Scientist: What surface of the target does this minibinder cover?

Colleague: A mostly helical patch on a thioredoxin from Actinomycetes, together with nearby loops. The structures and binding effects are all computed, and would need experiments to confirm them.

Scientist: The target sequence is: MSNARDVTAETFDTEVLQSSKPVVVDFWADWCRPCLAFAPILDQLASDHSDKINLVKVDTEAEPQLAAKYGIMALPTLKVFVNGEVVNSLSGLRSKAALETELAGILS

The starting binder is: DNNGKPITEEEFLELMDKVAEEFEKEYGVSKDKIKELVKDAAMKWFKEYGSKPLPHKVVIEVLEEIMKVYLEDYRQ

Structure prediction before any mutation:
Amino acid sequence: MSNARDVTAETFDTEVLQSSKPVVVDFWADWCRPCLAFAPILDQLASDHSDKINLVKVDTEAEPQLAAKYGIMALPTLKVFVNGEVVNSLSGLRSKAALETELAGILS
Amino acid sequence: DNNGKPITEEEFLELMDKVAEEFEKEYGVSKDKIKELVKDAAMKWFKEYGSKPLPHKVVIEVLEEIMKVYLEDYRQ
């Protein structure tokens, strides 16, 4: 049971753009094996940093126009939103420790 | 291949053991330790995706991705 909330084109504005906390958006797809492996890593990251970030996920097969809007060219891709703006974009599977380093600006 | 049936927990654990055995040779970390490191993530993944009729090849590949990531962290 993933802790990450599924977000659609209809809920993206409220859940991501209007969030008062930084939001890490996981763009993924069923056929993407690294995406499937990333889910438990991201859940642990969000759990450990729940006072700093929200984690949501976007199924790019269900939301192709949302993926196109944010220029998703490879999966998995994380887009980090702060105050409605993309402040970081990370492509590819990585460890929790690597994420903590790359996202230190919003986690500290 | 599992003939289109969802993988059982028992089958998943058997695949996890098989993949951990292969990674033991590559990383020099015992199979039992590898399984311990990845158990929570692997079981969380199984709970979310285990009801889908995924081929064993797909399950193996996902387990390989999980083990790679956790072993790179462990070897720090």
């Amino acid at each position: 049971m993933s802790n990450a909330r599924d977000v659609t084109a209809e809920t993206f504005d409220t859940e991501v753009l209007q969030s008062s906390k930084p939001v890490v958006v996981d763009f993924w797809a069923d056929w993407c094996r690294p995406c499937l492996a990333f889910a438990p890593i991201l859940d642990q990251l969000a759990s450990d940093h729940s006072d700093k970030i929200n984690l949501v996920k976007v199924d790019t097969e269900a939301e192709p126009q949302l993926a196109a809007k944010y220029g998703i060219m490879a999966l998995p891709t994380l887009k980090v939103f702060v105050n409605g703006e993309v402040v970081n974009s990370l492509s590819g599977l990585r460890s929790k420790a690597a994420l903590e380093t790359e996202l230190a600006g919003i986690l500290s | 291949d599992n003939n289109g049936k969802p993988i059982t927990e028992e089958e998943f654990l058997e695949l996890m053991d098989k993949v951990a055995e292969e990674f033991e040779k590559e990383y020099g970390v015992s199979k039992d330790k590898i399984k311990e490191l990845v158990k929570d993530a692997a079981m969380k993944w199984f709970k979310e995706y285990g009801s889908k009729p995924l081929p064993h090849k797909v399950v193996i590949e996902v387990l390989e991705e999980i083990m790679k990531v956790y072993l790179e962290d462990y070897r720090q």

The first step is Lys47Gly, in the binder's second helix. What does the lysine touch?

Colleague: That is unclear, because the starting design cannot be placed reliably on the target. The mutation is expected to hurt, and the placement stays uncertain. Glycine may loosen the helix, but there are no contacts to explain the result.

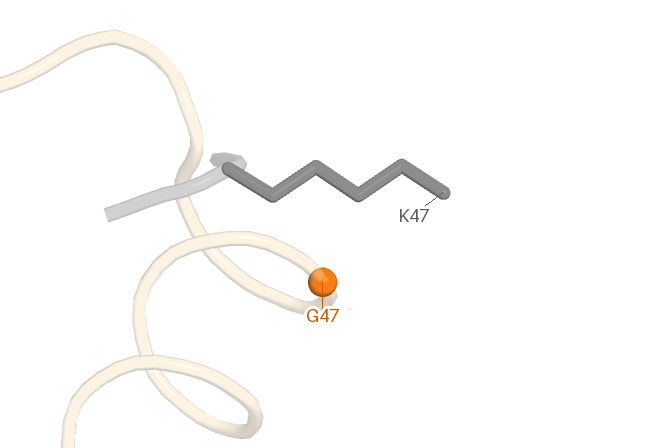
Lys47Gly, with the old binder laid onto the new pose and no target residue near enough to draw; close-ups show old side chains in gray, new ones in orange and target residues in blue. Here and below, any dashes link polar atoms that lie close in one sampled model; the text follows the consensus of the predictions, so the two can differ.

Scientist: What about Trp45Phe, in the same helix?

Colleague: The tryptophan's contacts are equally uncertain. The modelled interaction gets stronger, and this becomes the running best. The binder now has a credible position, with Phe45 grazing the target's Leu36 and Pro40. The smaller ring may fit that nonpolar surface more easily.

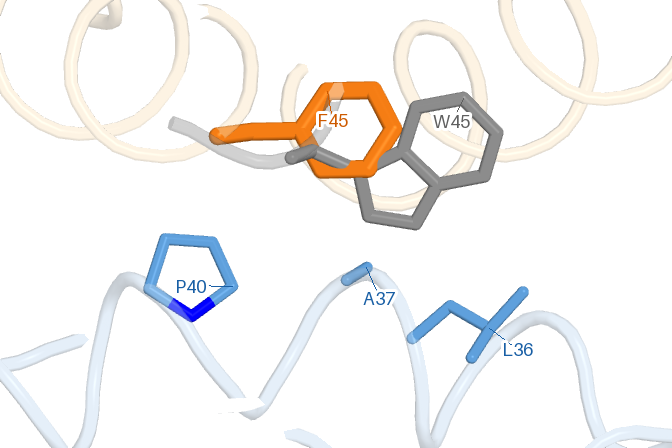
Trp45Phe with the target's Leu36, Ala37 and Pro40.

Scientist: And Glu61Ala, in the third helix?

Colleague: Glu61 lies against the target's Arg33 and forms a salt bridge with it. The predicted effect is negative, and the binder's placement becomes doubtful. Alanine has neither the charge nor the reach to pair with arginine, which probably costs an anchor.

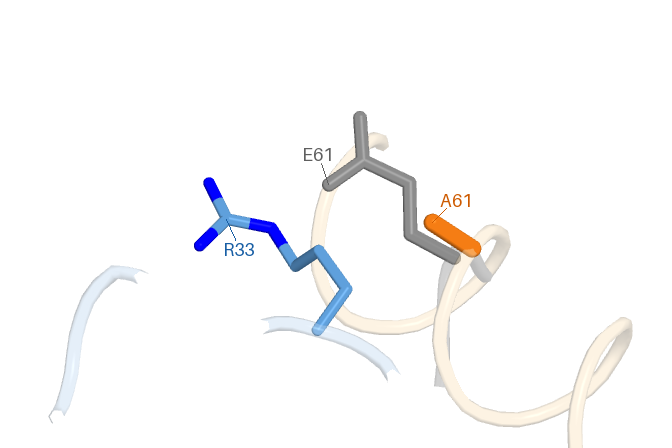
Glu61Ala with the target's Arg33.

Scientist: How does Ile66Val fare, farther along that helix?

Colleague: Ile66 rests on the target's Ala37. The modelled interaction gets weaker, with no dependable docking. Valine is one carbon shorter and may fall short of the surface.

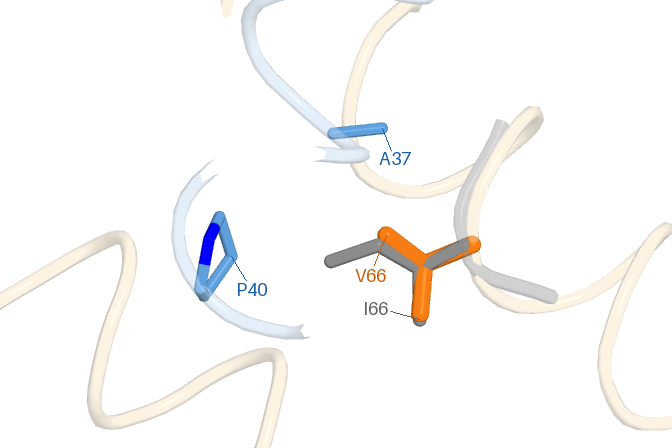
Ile66Val with the target's Ala37 and Pro40.

Scientist: What happens with Glu65Trp, next door?

Colleague: Glu65 touches the target's Pro34. The prediction is essentially unchanged, so the running best stands. Tryptophan reaches the target's Arg33 and Leu93 as well as Pro34, and the binder's Asp73 settles against Ser95. However, the binder's Glu48 comes close to the target's like-charged Asp43. More contact does not necessarily mean a better design.

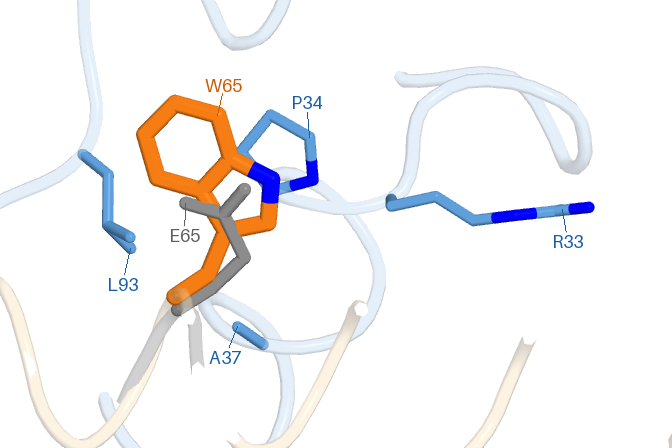
Glu65Trp with the target's Arg33, Pro34, Ala37 and Leu93.

Scientist: And Val69His?

Colleague: Val69, also in the third helix, sits against the target's loop at Leu93, Arg94 and Ser95. The mutation is expected to hurt badly, and the binder no longer has a trustworthy position. A larger, polar ring probably fits poorly where a compact nonpolar side chain meets the loop.

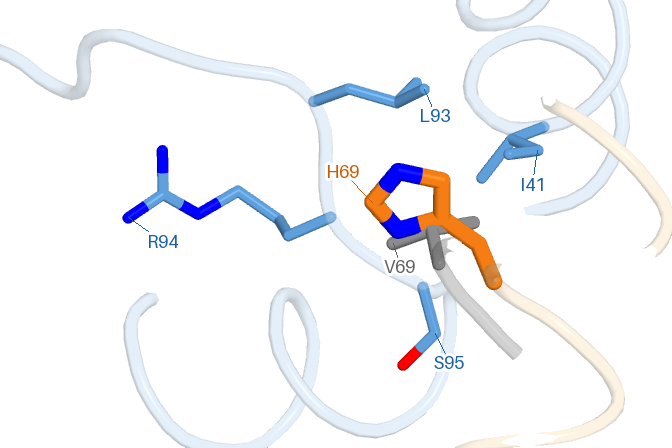
Val69His with the target's Ile41, Leu93, Arg94 and Ser95.

Scientist: What does Asp73Phe do, a helical turn later?

Colleague: Asp73 hydrogen-bonds to the target's Ser95. The predicted effect is negative. Phenylalanine lies against the target's Ala97 and Ala98 instead, which apparently does not repay the lost bond. The binder's Glu48 also loses a hydrogen bond to the target's Asn3 and approaches Asp43, which may contribute.

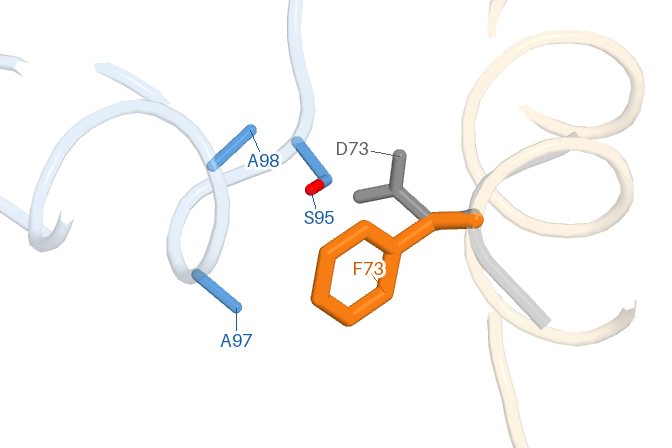
Asp73Phe with the target's Ser95, Ala97 and Ala98.

Scientist: How about Glu65His?

Colleague: This again replaces the glutamate touching the target's Pro34. The modelled interaction stays about the same, so Glu65 remains. Histidine meets the target's Arg33, Pro34 and Leu93, while the binder's Glu48 loses its bond to Asn3. With three quite different side chains faring alike, position 65 seems tolerant.

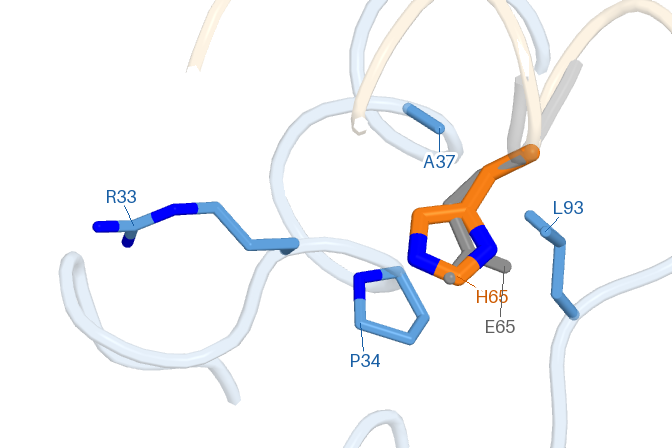
Glu65His with the target's Arg33, Pro34, Ala37 and Leu93.

Scientist: And Phe45Asn, back in the second helix?

Colleague: Phe45 makes only light contact with the target's Leu36 and Pro40. The modelled interaction gets much weaker, and the docking becomes unreliable. A small polar amide is probably a poor partner for those nonpolar residues.

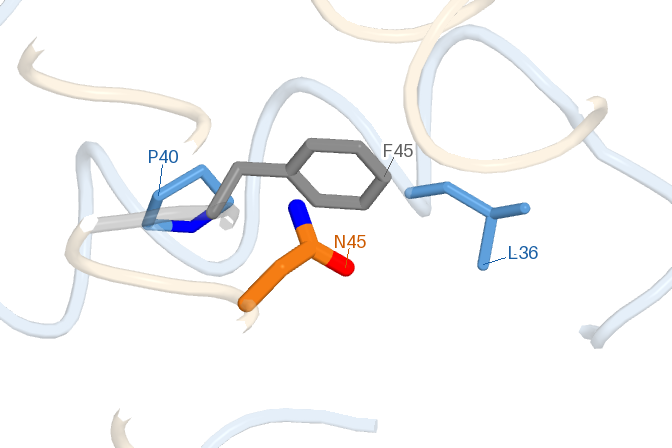
Phe45Asn, with the variant laid onto the earlier design's pose, beside the target's Leu36 and Pro40.

Scientist: What comes of Glu61Gln?

Colleague: It replaces the glutamate paired with the target's Arg33, and is expected to hurt. Glutamine hydrogen-bonds to Arg33 but cannot form a salt bridge. The binder's Glu48 also shifts, leaving the target's Asn3 for Met1 and the Ser2 backbone, and nearing Asp43. Taken with the alanine result, this suggests that the charge at 61 matters.

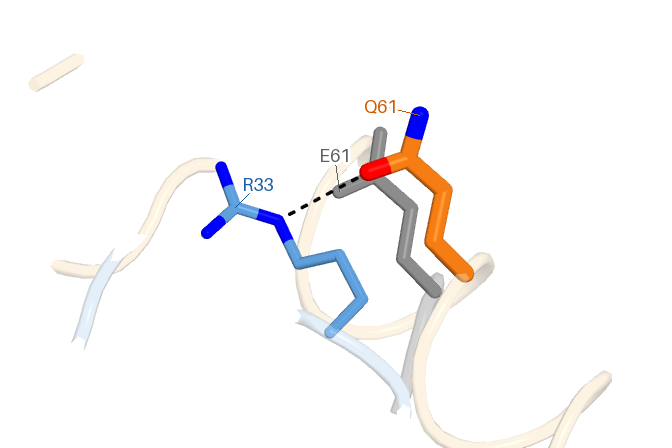
Glu61Gln with the target's Arg33.

Scientist: And Phe45His?

Colleague: Here another ring replaces the one brushing the target's Leu36 and Pro40. The predicted effect is strongly negative, with no convincing placement. Being aromatic is apparently not enough. Histidine and asparagine are polar and tryptophan is bulky, so the site seems to prefer a nonpolar ring of moderate size.

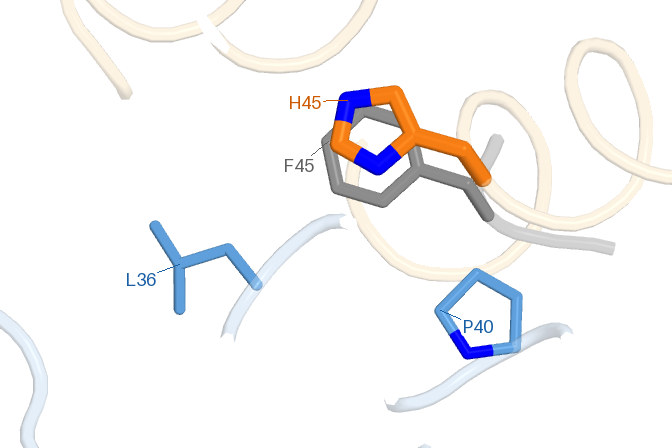
Phe45His with the target's Leu36 and Pro40.

Scientist: What about Glu48Ile, in the same helix?

Colleague: Glu48 touches the target's Asn3 and hydrogen-bonds to it. The mutation is expected to help a great deal, and it joins Phe45 in the running best. Isoleucine settles on the target's Ala39 and Pro40. It probably gains by covering nonpolar surface and by removing a negative charge that, in several variants, strays near the target's Asp43.

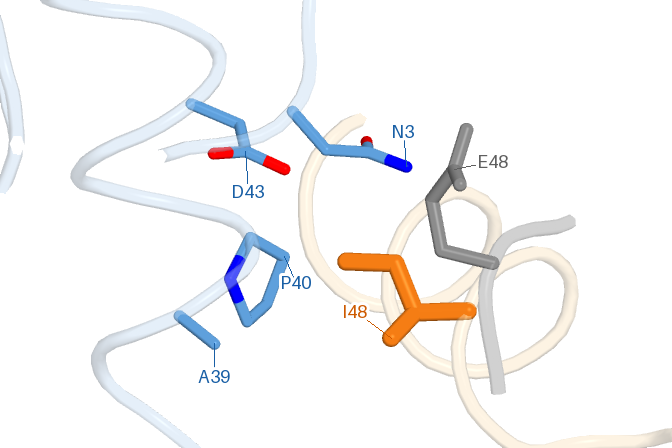
Glu48Ile with the target's Asn3, Ala39, Pro40 and Asp43.

Scientist: And Ile66Leu?

Colleague: Ile66 is the third-helix residue resting on the target's Ala37. The modelled interaction gets stronger, and the running best takes on Leu66. Leucine keeps Ala37 and adds the target's Ile41. It branches farther from the backbone than isoleucine or valine, so reach may explain the results at this position.

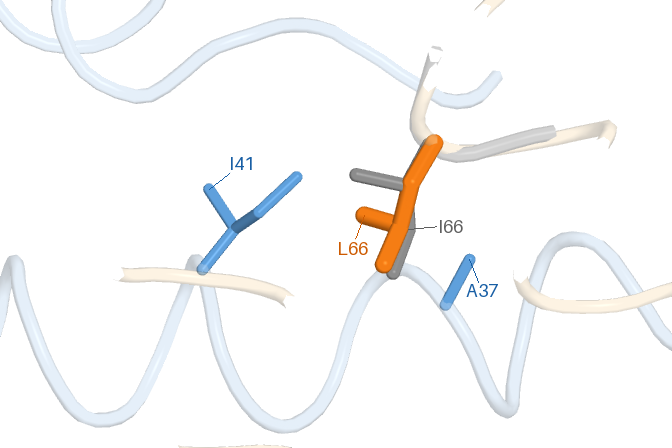
Ile66Leu with the target's Ala37 and Ile41.

Scientist: How does Ala41Asn turn out, in the binder's second helix?

Colleague: Ala41 just skims the target's Pro40, Ile41 and Gln44. The predicted effect is sharply negative. Asparagine still skims Pro40 and Ile41, but its neighbors shift. The binder's Phe45 loses its packing against Pro40, and its Lys44 trades packing against the target's Asp43 and Gln44 for a hydrogen bond to Gln44. The binder's Val62 gains contact with Arg33. The larger, polar side chain may be disturbing a close fit between helices.

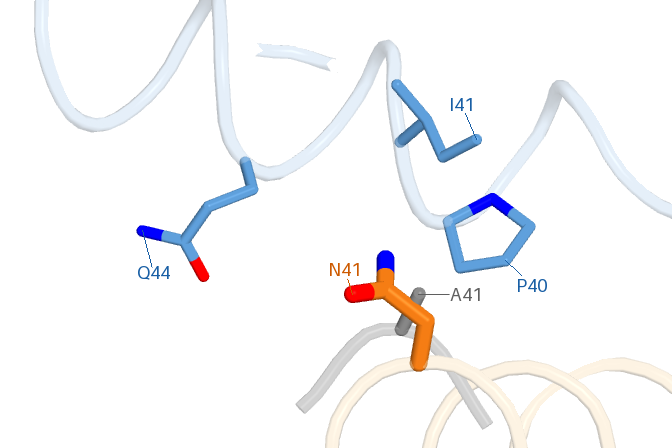
The binder's Ala41Asn with the target's Pro40, Ile41 and Gln44.

Scientist: And Val62Ala, in the third helix?

Colleague: Val62 nestles against the target's Leu36 and Ala37. The mutation is expected to hurt. Alanine makes only glancing contact with those two and Arg33, so it probably leaves nonpolar space unfilled.

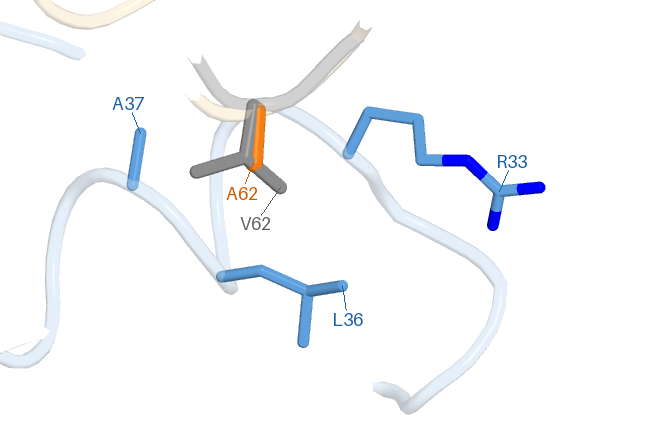
Val62Ala with the target's Arg33, Leu36 and Ala37.

Scientist: What about Lys44Asn, in the binder's second helix?

Colleague: Lys44 lies along the target's Pro40, Asp43 and Gln44. The predicted effect is neutral, so lysine stays. Asparagine keeps Pro40 and Gln44 and hydrogen-bonds to the Pro40 backbone, while the binder's Tyr70 bonds to the target's Lys96 backbone. But the binder's Lys47 loses a backbone bond to Met1, and its Ile48 loses contact with Ala39. The gains and losses may cancel.

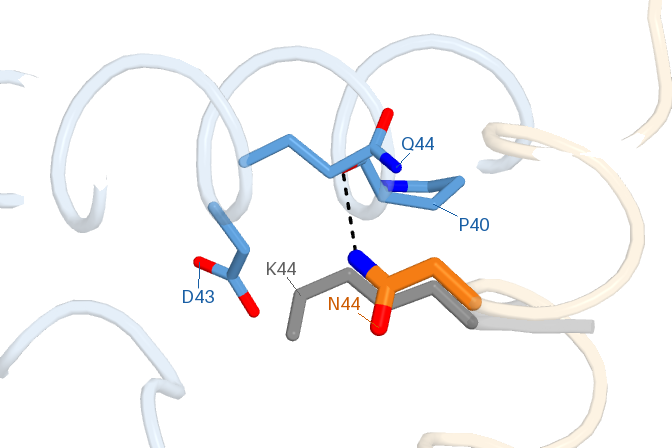
The binder's Lys44Asn with the target's Pro40, Asp43 and Gln44.

Scientist: Which design comes out best overall?

Colleague: The one carrying Trp45Phe, Glu48Ile and Ile66Leu. Its predicted interaction is far stronger than the starting design's, and its interface is modelled with confidence.

Its sequence is: DNNGKPITEEEFLELMDKVAEEFEKEYGVSKDKIKELVKDAAMKFFKIYGSKPLPHKVVIEVLEELMKVYLEDYRQ

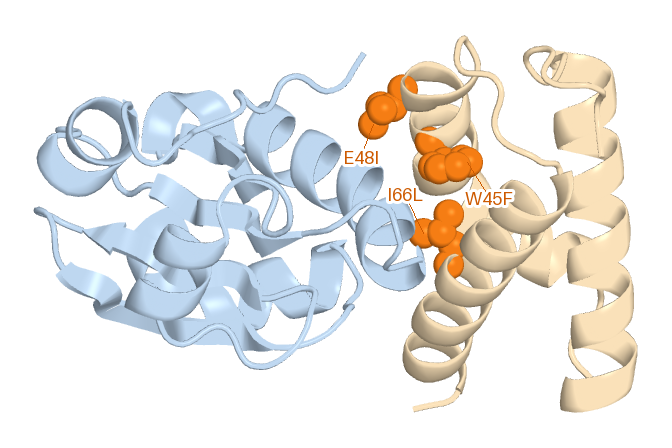
The final complex, with the target in pale blue, the binder in pale orange and side chains that differ from the start as orange spheres.

Scientist: So what does this target want from a binder?

Colleague: The predictions favor nonpolar cover over the target's Leu36, Ala37, Ala39, Pro40 and Ile41. On the binder, that means phenylalanine at 45, isoleucine at 48, valine at 62 and leucine at 66, with a small alanine at 41. Tyr49 and Tyr70 also touch this patch, though neither is varied. Around it, they favor a compact valine at 69 against the target's Leu93 loop, a negative charge at 61 for Arg33, and aspartate at 73 to bond with Ser95. Binder positions 44 and 65 tolerate the alternatives tried.

The predictions argue against polar replacements at binder positions 41, 45 and 69, shorter side chains at 62 and 66, glycine at 47, and losing the polar pairings at 61 and 73. An acidic side chain at 48, within reach of the target's Asp43, is probably best avoided too.